# Design review: a minibinder against a PUA domain-containing protein

## The starting design

The target was a PUA domain-containing protein from Thermoprotei, possibly a single domain of it: MQIKREKPSKFELIQLKSVIAYQFGKEAVESIFKSNNSIEVSRYSTGRIRTVYINGEEALYFNPKIGLFSLSMYGASLIFPSIPKETKRIAVITEVFENYTKKTLLAPAVAWSTNDIRDGDEVFIVNENGELLALGKALLCHEEIKKIKRGKVALIKRKR

The starting binder had 64 residues: FSPPKLISKAEYEKIAANGRILWQGPPDPKKKKPQVVQYIAAKKENAVLVVLENGEYYYMKFKN

Predicted structure:
Amino acid sequence: MQIKREKPSKFELIQLKSVIAYQFGKEAVESIFKSNNSIEVSRYSTGRIRTVYINGEEALYFNPKIGLFSLSMYGASLIFPSIPKETKRIAVITEVFENYTKKTLLAPAVAWSTNDIRDGDEVFIVNENGELLALGKALLCHEEIKKIKRGKVALIKRKR
Amino acid sequence: FSPPKLISKAEYEKIAANGRILWQGPPDPKKKKPQVVQYIAAKKENAVLVVLENGEYYYMKFKN
Repeated sequence: MQIKREKPSKFELIQLKSVIAYQFGKEAVESIFKSNNSIEVSRYSTGRIRTVYINGEEALYFNPKIGLFSLSMYGASLIFPSIPKETKRIAVITEVFENYTKKTLLAPAVAWSTNDIRDGDEVFIVNENGELLALGKALLCHEEIKKIKRGKVALIKRKR
Repeated sequence: FSPPKLISKAEYEKIAANGRILWQGPPDPKKKKPQVVQYIAAKKENAVLVVLENGEYYYMKFKN
């Protein structure tokens, strides 16, 4: 059975914009809600927003356990070019990451991270020059990432 | 929106007094993962409050 997709209500639009603005900033909101983009949502059985579709493709997934969106690679492509360089990024050492097969990003692979990262955040995994490589979920905040010499820093959710 | 600004509990209480809950998380405060527990629309302030499990409060003003 197909999941029902509908235009968001006025209230739901405020919810979407608020969460996206909190997580990724106003530039992400502007990219997603361009006048020529078609916005639809599907919902959990409770009626709460589940998936956001932009121009017919899945872009964002709401996690009701943590109050944050995760992104598809398509969703990331819509917002990543527009958001500030200091937004939700973990940079990896290029040589270490080239043949990286693990599902978790380990501390020795990290080159730098942005100061806005909290535990549980959706993060952009980038090369040292800031180019997008993957999407992940932070396991540590920025201050912990800075201090850690060994151990897990993030889950790697999707690679380009 | 303006960037999220950390505010005091006193500031939060003042703004939230007549706010409308946009979203509210599960009731289990014992989870160790950081979570947003509420997003609140503050219509008078033309703003949104974000309440985190760790006790922080953020404020984002809508664009004029």

All structures and binding outcomes here were computed, not measured.

The binder laid its four strands and N-terminus against the target helix that carries F11, S18 and Y22. Its first strand also reached the target's R48 and the turn around P64, while binder residues L52, E56 and Y58 met target R118. Each trial changed the baseline, meaning the best design up to that point.

## The first strand and its neighbours

Trial 1 made W23L, replacing a tryptophan that lay against target R48, F62, P64 and G67. Predicted affinity decreased sharply, and no reliable complex emerged. Leucine probably could not cover the surface spanned by the broad indole ring.

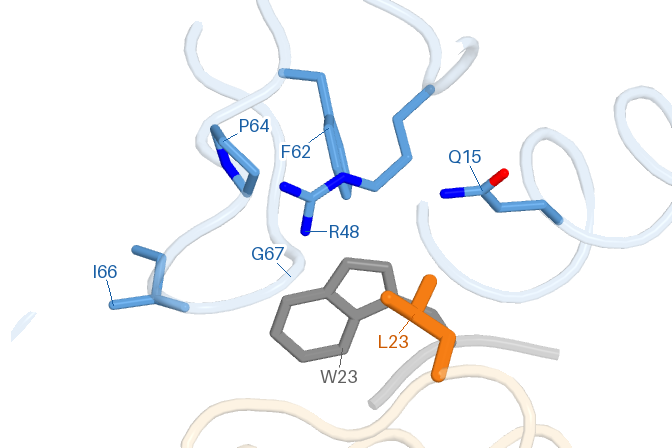
W23L near target R48, F62, P64 and G67, with the old side chain gray, the new one orange and target residues blue. Throughout, dashed lines are the polar contacts of just the one model drawn; some don't hold up in repeat predictions, and the text doesn't count them.

Trial 2 combined Q24E/F62R. The backbone of Q24 had hydrogen-bonded to target R48, and the binder's F62 had grazed target I14. Predicted binding was far down on the baseline, with the binder's position uncertain. The new charges may have disturbed the sheet or its docking, but their effects could not be separated.

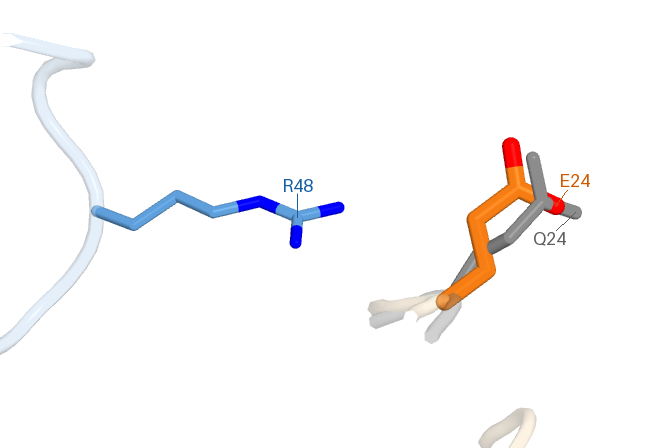
Q24E beside target R48, with the variant overlaid on the earlier pose.

Trial 3 made L22F/V48P. L22 had touched target F11, I14 and Q15, with a backbone hydrogen bond to Q15, and V48 had rested on target S18. The pair was predicted to lower binding greatly and gave no dependable pose. Proline was the likelier cause, since it lacks the backbone NH used in strand pairing.

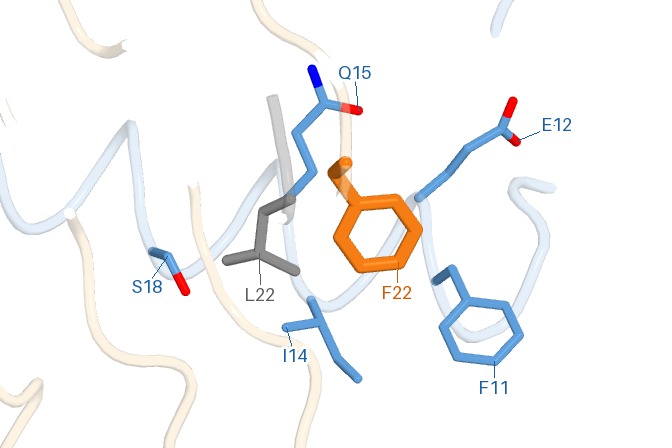
L22F beside target F11, I14, Q15 and S18.

Trial 4 made F1Y/L22M. F1 had lain along target K17, S18 and A21, and L22 against target F11, I14 and Q15. The changes were expected to weaken binding severely, and the complex could not be placed with confidence. Either the added hydroxyl or the more flexible methionine might have unsettled the fit along the helix.

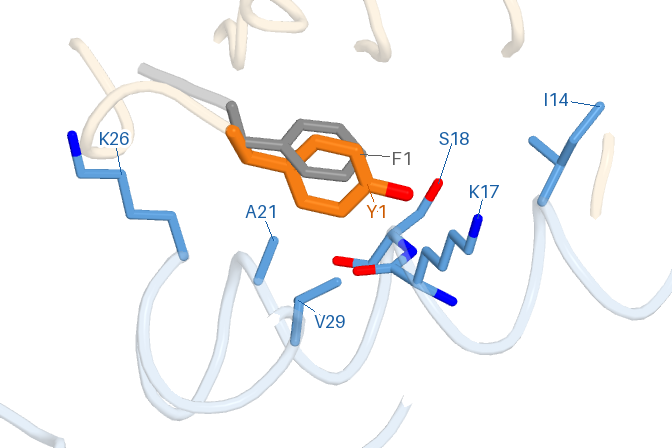
F1Y near target K17, S18 and A21, with the variant overlaid on the earlier pose.

## The face over the target helix

Trial 5 made L52I, at a leucine that touched target R118. Predicted affinity was far lower than the baseline's, and no convincing pose remained. Branching closer to the backbone may have crowded neighbouring residues, though the old contact hardly explained so large an effect.

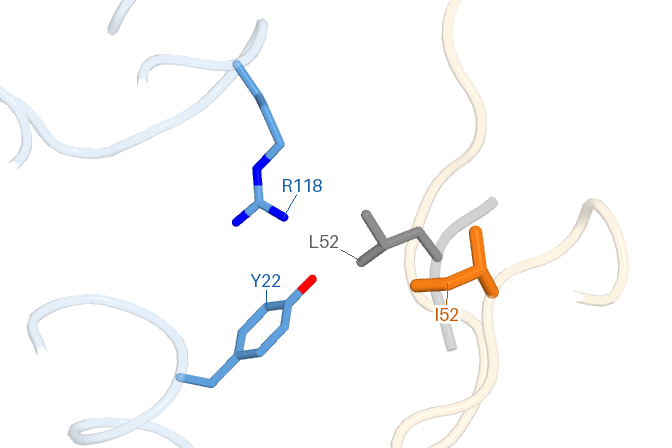
L52I near target Y22 and R118.

Trial 6 paired Y39M/M60F. Y39 had contacted target V19 and Y22 and hydrogen-bonded to the backbone of target G67, while M60 had covered target S18, A21 and Y22. The modelled interface was plausibly much less stable, with docking unresolved. Methionine could not supply the tyrosine's hydroxyl, and a rigid ring at 60 may have fitted the helix poorly. Neither change was tested alone.

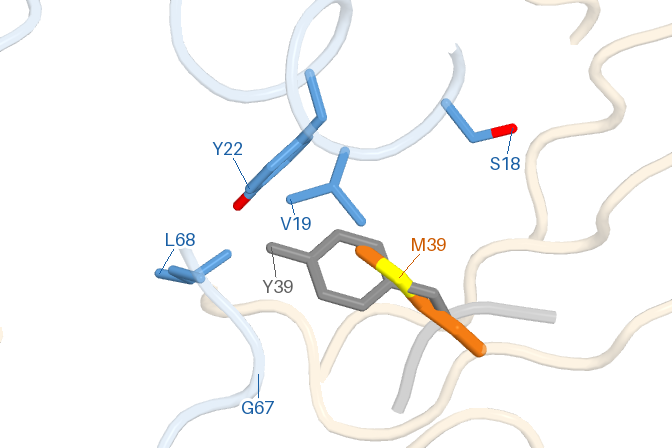
Y39M among target S18, V19, Y22, G67 and L68.

Trial 7 made F1L/Q35A, replacing the ring against target K17, S18 and A21 and a glutamine against target I66. Predicted affinity decreased steeply, and the binder found no clear placement. Both changes shortened side chains, which may have removed useful contact surface.

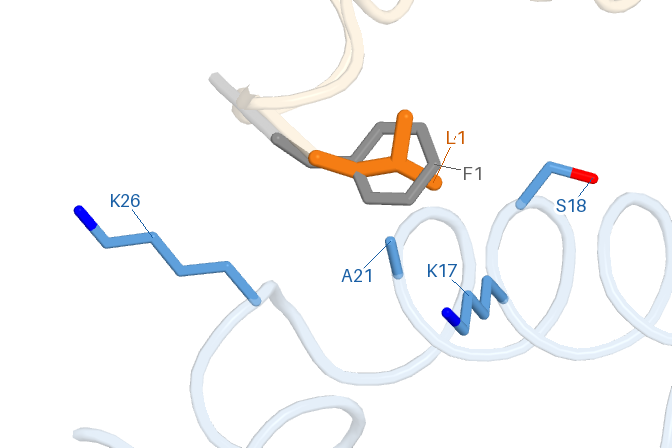
F1L near target K17, S18, A21 and K26.

Trial 8 made A17K/L22F. A17, in the binder's helix, had no lasting target contact, and L22 had touched target F11, I14 and Q15. Predicted binding was up, and the variant became the baseline. The pose shifted: F22 met target F11, Q15 and V19, and its backbone took over from Q24 in bonding to target R48. W23 gained a hydrogen bond to target P64's backbone and K31 reached target D119, while V36 lost its backbone bond to target I66. The new lysine made no steady contact, so the ring probably drove the shift, although this trial did not isolate it.

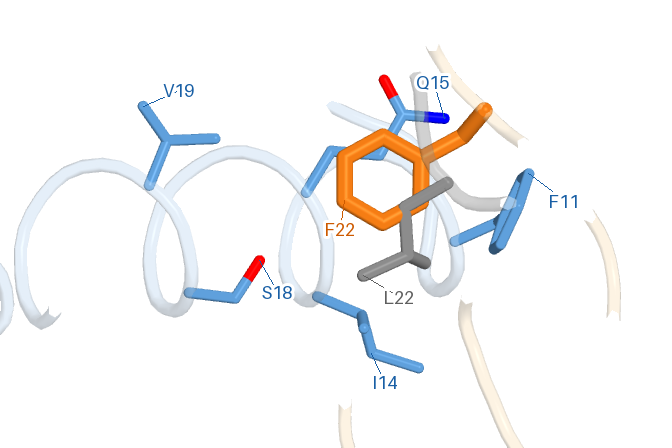
L22F among target F11, I14, Q15, S18 and V19.

## The lysine loop and the chain ends

Trial 9 made K31L/K33P. K31 had touched target D119. K33 had lain against target R118 and C141, with a backbone hydrogen bond to D119 and a salt bridge to E143. The changes were predicted to lower binding substantially. L31 still reached target D119 and added G120, but P33 made no steady contact, and P34 lost its backbone bond to target R118. Removing the charge and backbone NH at 33 probably loosened the loop, though L31 may have contributed.

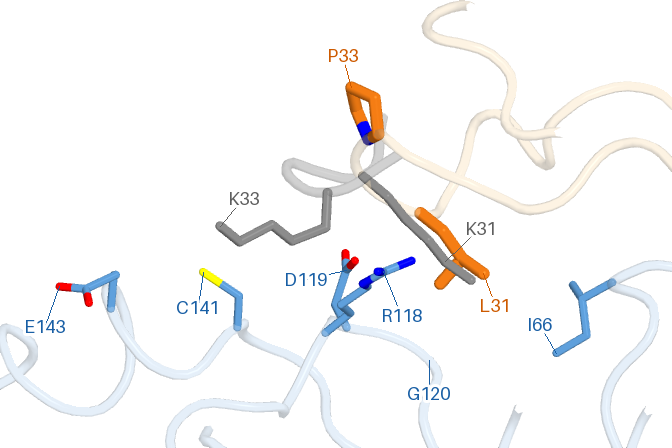
K31L/K33P near target R118, D119, G120, C141 and E143.

Trial 10 made F1M, at the ring resting on target K17, S18 and A21. It was expected to improve binding and was carried forward. M1 kept the same partners. P4 regained contact with target Y22, M60 with target A21, and Q35 bonded to target D119's backbone. A long, flexible, nonpolar side chain may have let the binder settle more closely on the helix.

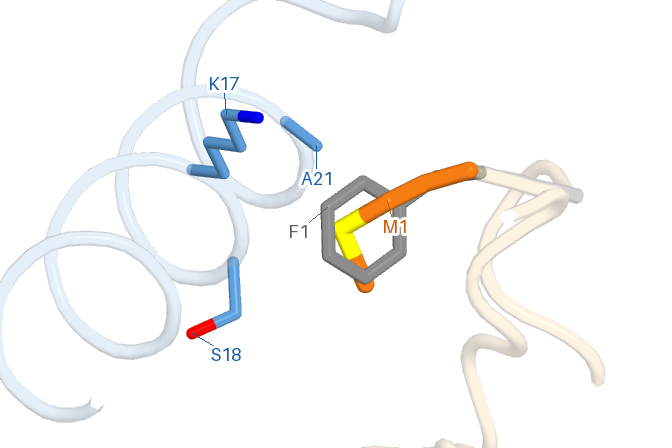
F1M against target K17, S18 and A21.

Trial 11 made M1Y/M60W. M1 had touched target K17, S18 and A21, and M60 target S18, A21 and Y22. Predicted affinity was much lower than the baseline's, with no trustworthy pose. The methionines shared one stretch of helix, where two bulky rings may have competed for room.

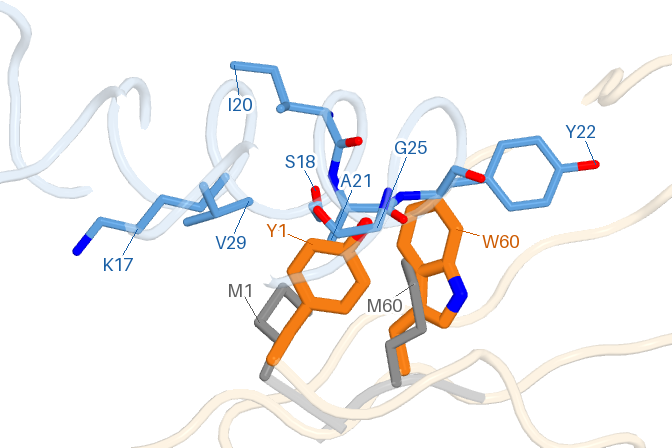
M1Y/M60W near target K17, S18, A21 and Y22, with the variant overlaid on the earlier pose.

Trial 12 made P3N/F62W. P3 had no persistent target contact, and the binder's F62 now lay against target I14 and K17. The modelled interface was plausibly more stable, and this became the baseline. N3 touched target K26 and hydrogen-bonded to its backbone, W62 contacted only target I14, and Q35's bond to target D119 disappeared. Either the new polar contact or the larger ring could have accounted for the gain.

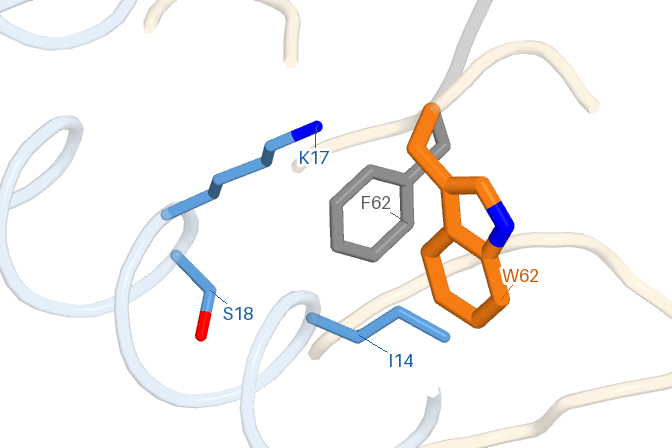
F62W beside target I14, K17 and S18.

## Around the rim of the interface

Trial 13 made K32R/L52Y. K32 had touched target C141 and E144, with a backbone bond to D119, while L52 had only brushed target Y22 and R118. Predicted affinity decreased greatly. R32 formed a salt bridge with target E144 and bonded to target L139's backbone, and Y52 hydrogen-bonded to target Y22. However, K33 lost its contact with target R118 and its salt bridge to E143, suggesting that the new interactions displaced more valuable ones.

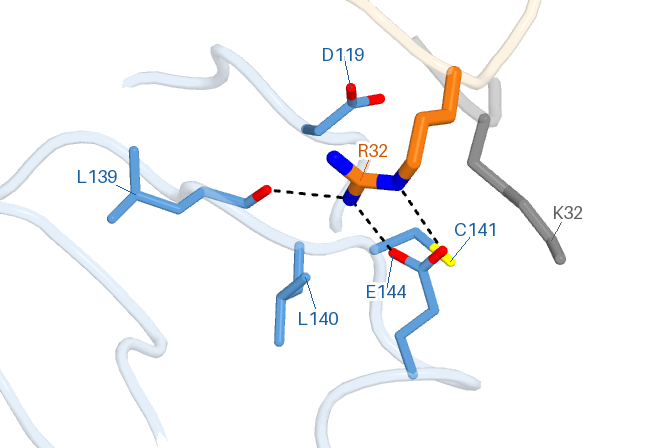
K32R near target D119, L139, C141 and E144.

Trial 14 made M1K/R20M, replacing the methionine on target K17, S18 and A21 and an arginine on target F11. Predicted binding was down, and the baseline stayed. M20 still touched target F11, but K1 left the surface and N3 lost its hold on target K26. A positive charge near target K17 may have pushed the N-terminus away, although M1K was not tested alone.

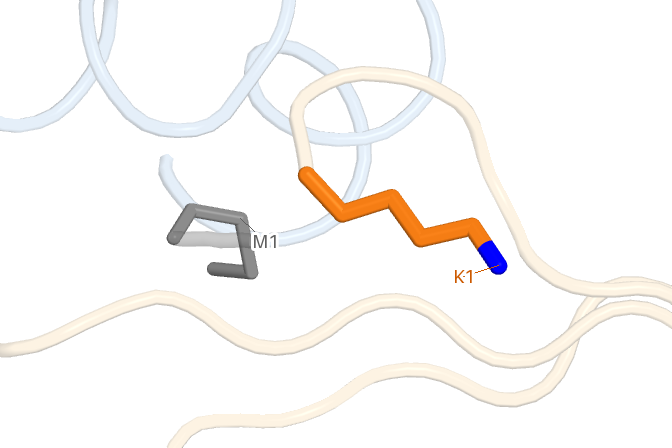
M1K with the old binder overlaid on the new pose, and no target residue close enough to be drawn.

Trial 15 made F22L, reverting the ring that lay on target F11 and Q15. This was predicted to lower binding by a wide margin. L22 touched both residues and added target I14, but the distant lysine loop suffered. K31 left target D119 and approached the like-charged target K137, and K33 lost its backbone bond to target D119. This single change suggested that phenylalanine helped set the whole binder's orientation.

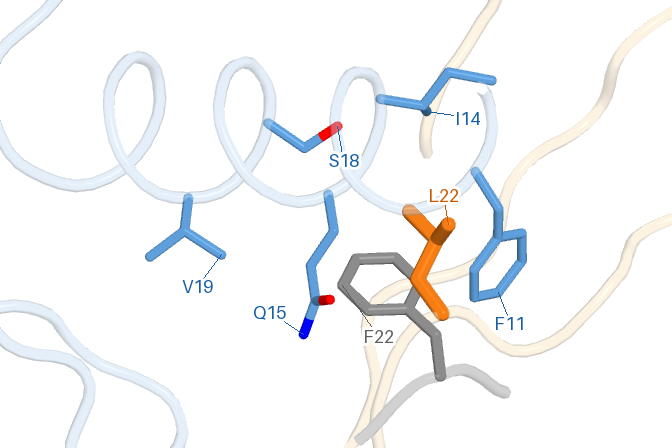
F22L among target F11, I14, Q15, S18 and V19.

Trial 16 made P26F, at a proline that skimmed target K65. It was expected to weaken binding and was not kept. F26 found no steady partner, although K32 gained a salt bridge to target E144. The contacts did not explain the decline; proline may have helped hold the loop's shape.

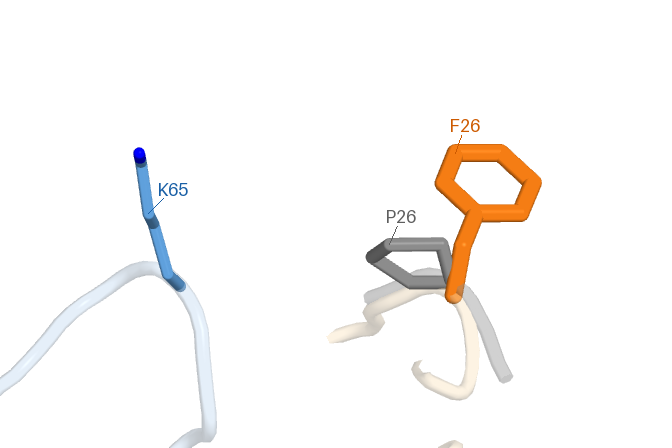
P26F near target K65.

Trial 17 made F22W/V36K. F22 had rested on target F11 and Q15, and V36 on target Y22. Predicted affinity was far lower than the baseline's, and no credible complex formed. The indole may have been too large, or the lysine's charge poorly accommodated against the target's ring.

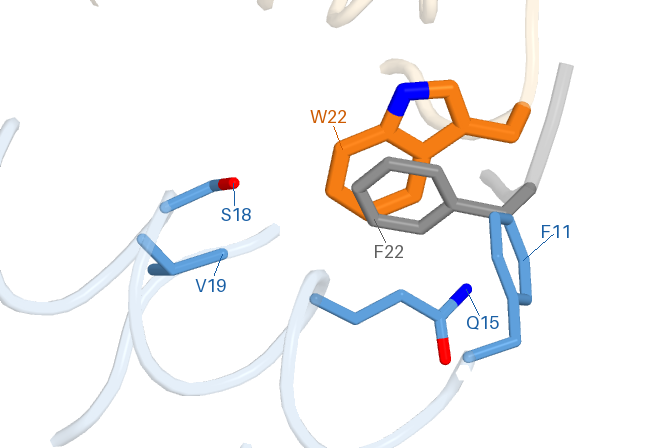
F22W near target F11, Q15, S18 and V19.

Trial 18 made L52M, at the leucine lightly touching target Y22 and R118. The modelled interface was plausibly as stable as before, and the baseline was retained. M52 settled against target Y22, F22 regained target V19, and Q35 bonded to target D119's backbone. The unbranched chain apparently fitted without offering a net advantage.

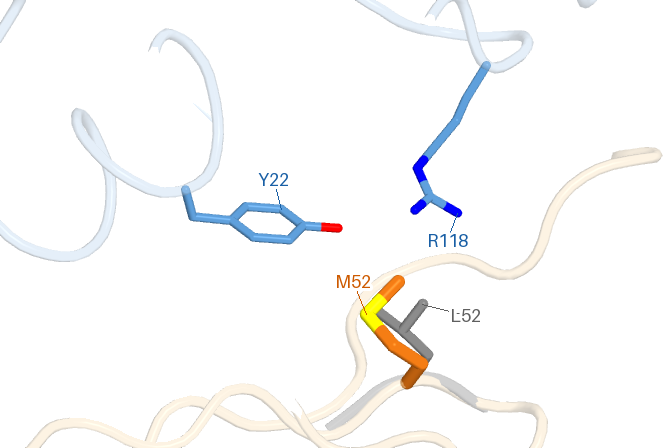
L52M near target Y22 and R118.

## The overall best design

The best design came from trial 12 and carried F1M/P3N/A17K/L22F/F62W. It had a confidently modelled interface and was predicted to bind far better than the start.

Its sequence was: MSNPKLISKAEYEKIAKNGRIFWQGPPDPKKKKPQVVQYIAAKKENAVLVVLENGEYYYMKWKN

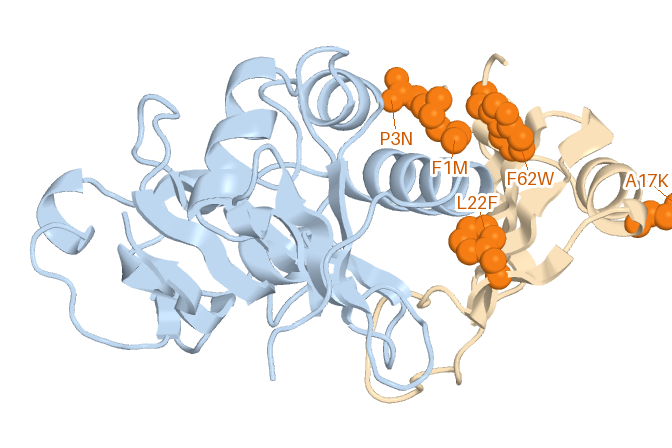
The final complex, with the target pale blue, the binder pale orange and the side chains changed from the start as orange spheres.

## What this target wants

Along the target helix, the predictions favored nonpolar side chains of well-matched size. Phenylalanine at binder position 22, against target F11 and Q15, clearly outperformed leucine in the later pose. Methionine was favored at position 1 and retained at 60, both over target S18 and A21, with V36 and V50 against target Y22. N3 and W62 were favored as a pair.

At the target's P64 to G67 turn, the predictions favored keeping the binder's W23 and Y39, aromatic residues that also hydrogen-bonded to the target backbone. They also favored preserving the binder's K31 to P34 loop, with its backbone bonds to target R118 and D119 and the salt bridge from K33 to target E143.

The predictions argued against leucine at binder position 23, isoleucine at 52 and phenylalanine at 26. With less certainty, because the changes came in pairs, they disfavored proline at 33 or 48, lysine or tyrosine at 1, and rings at 60. Added contacts did not ensure better predicted binding, particularly when the lysine loop lost its hold.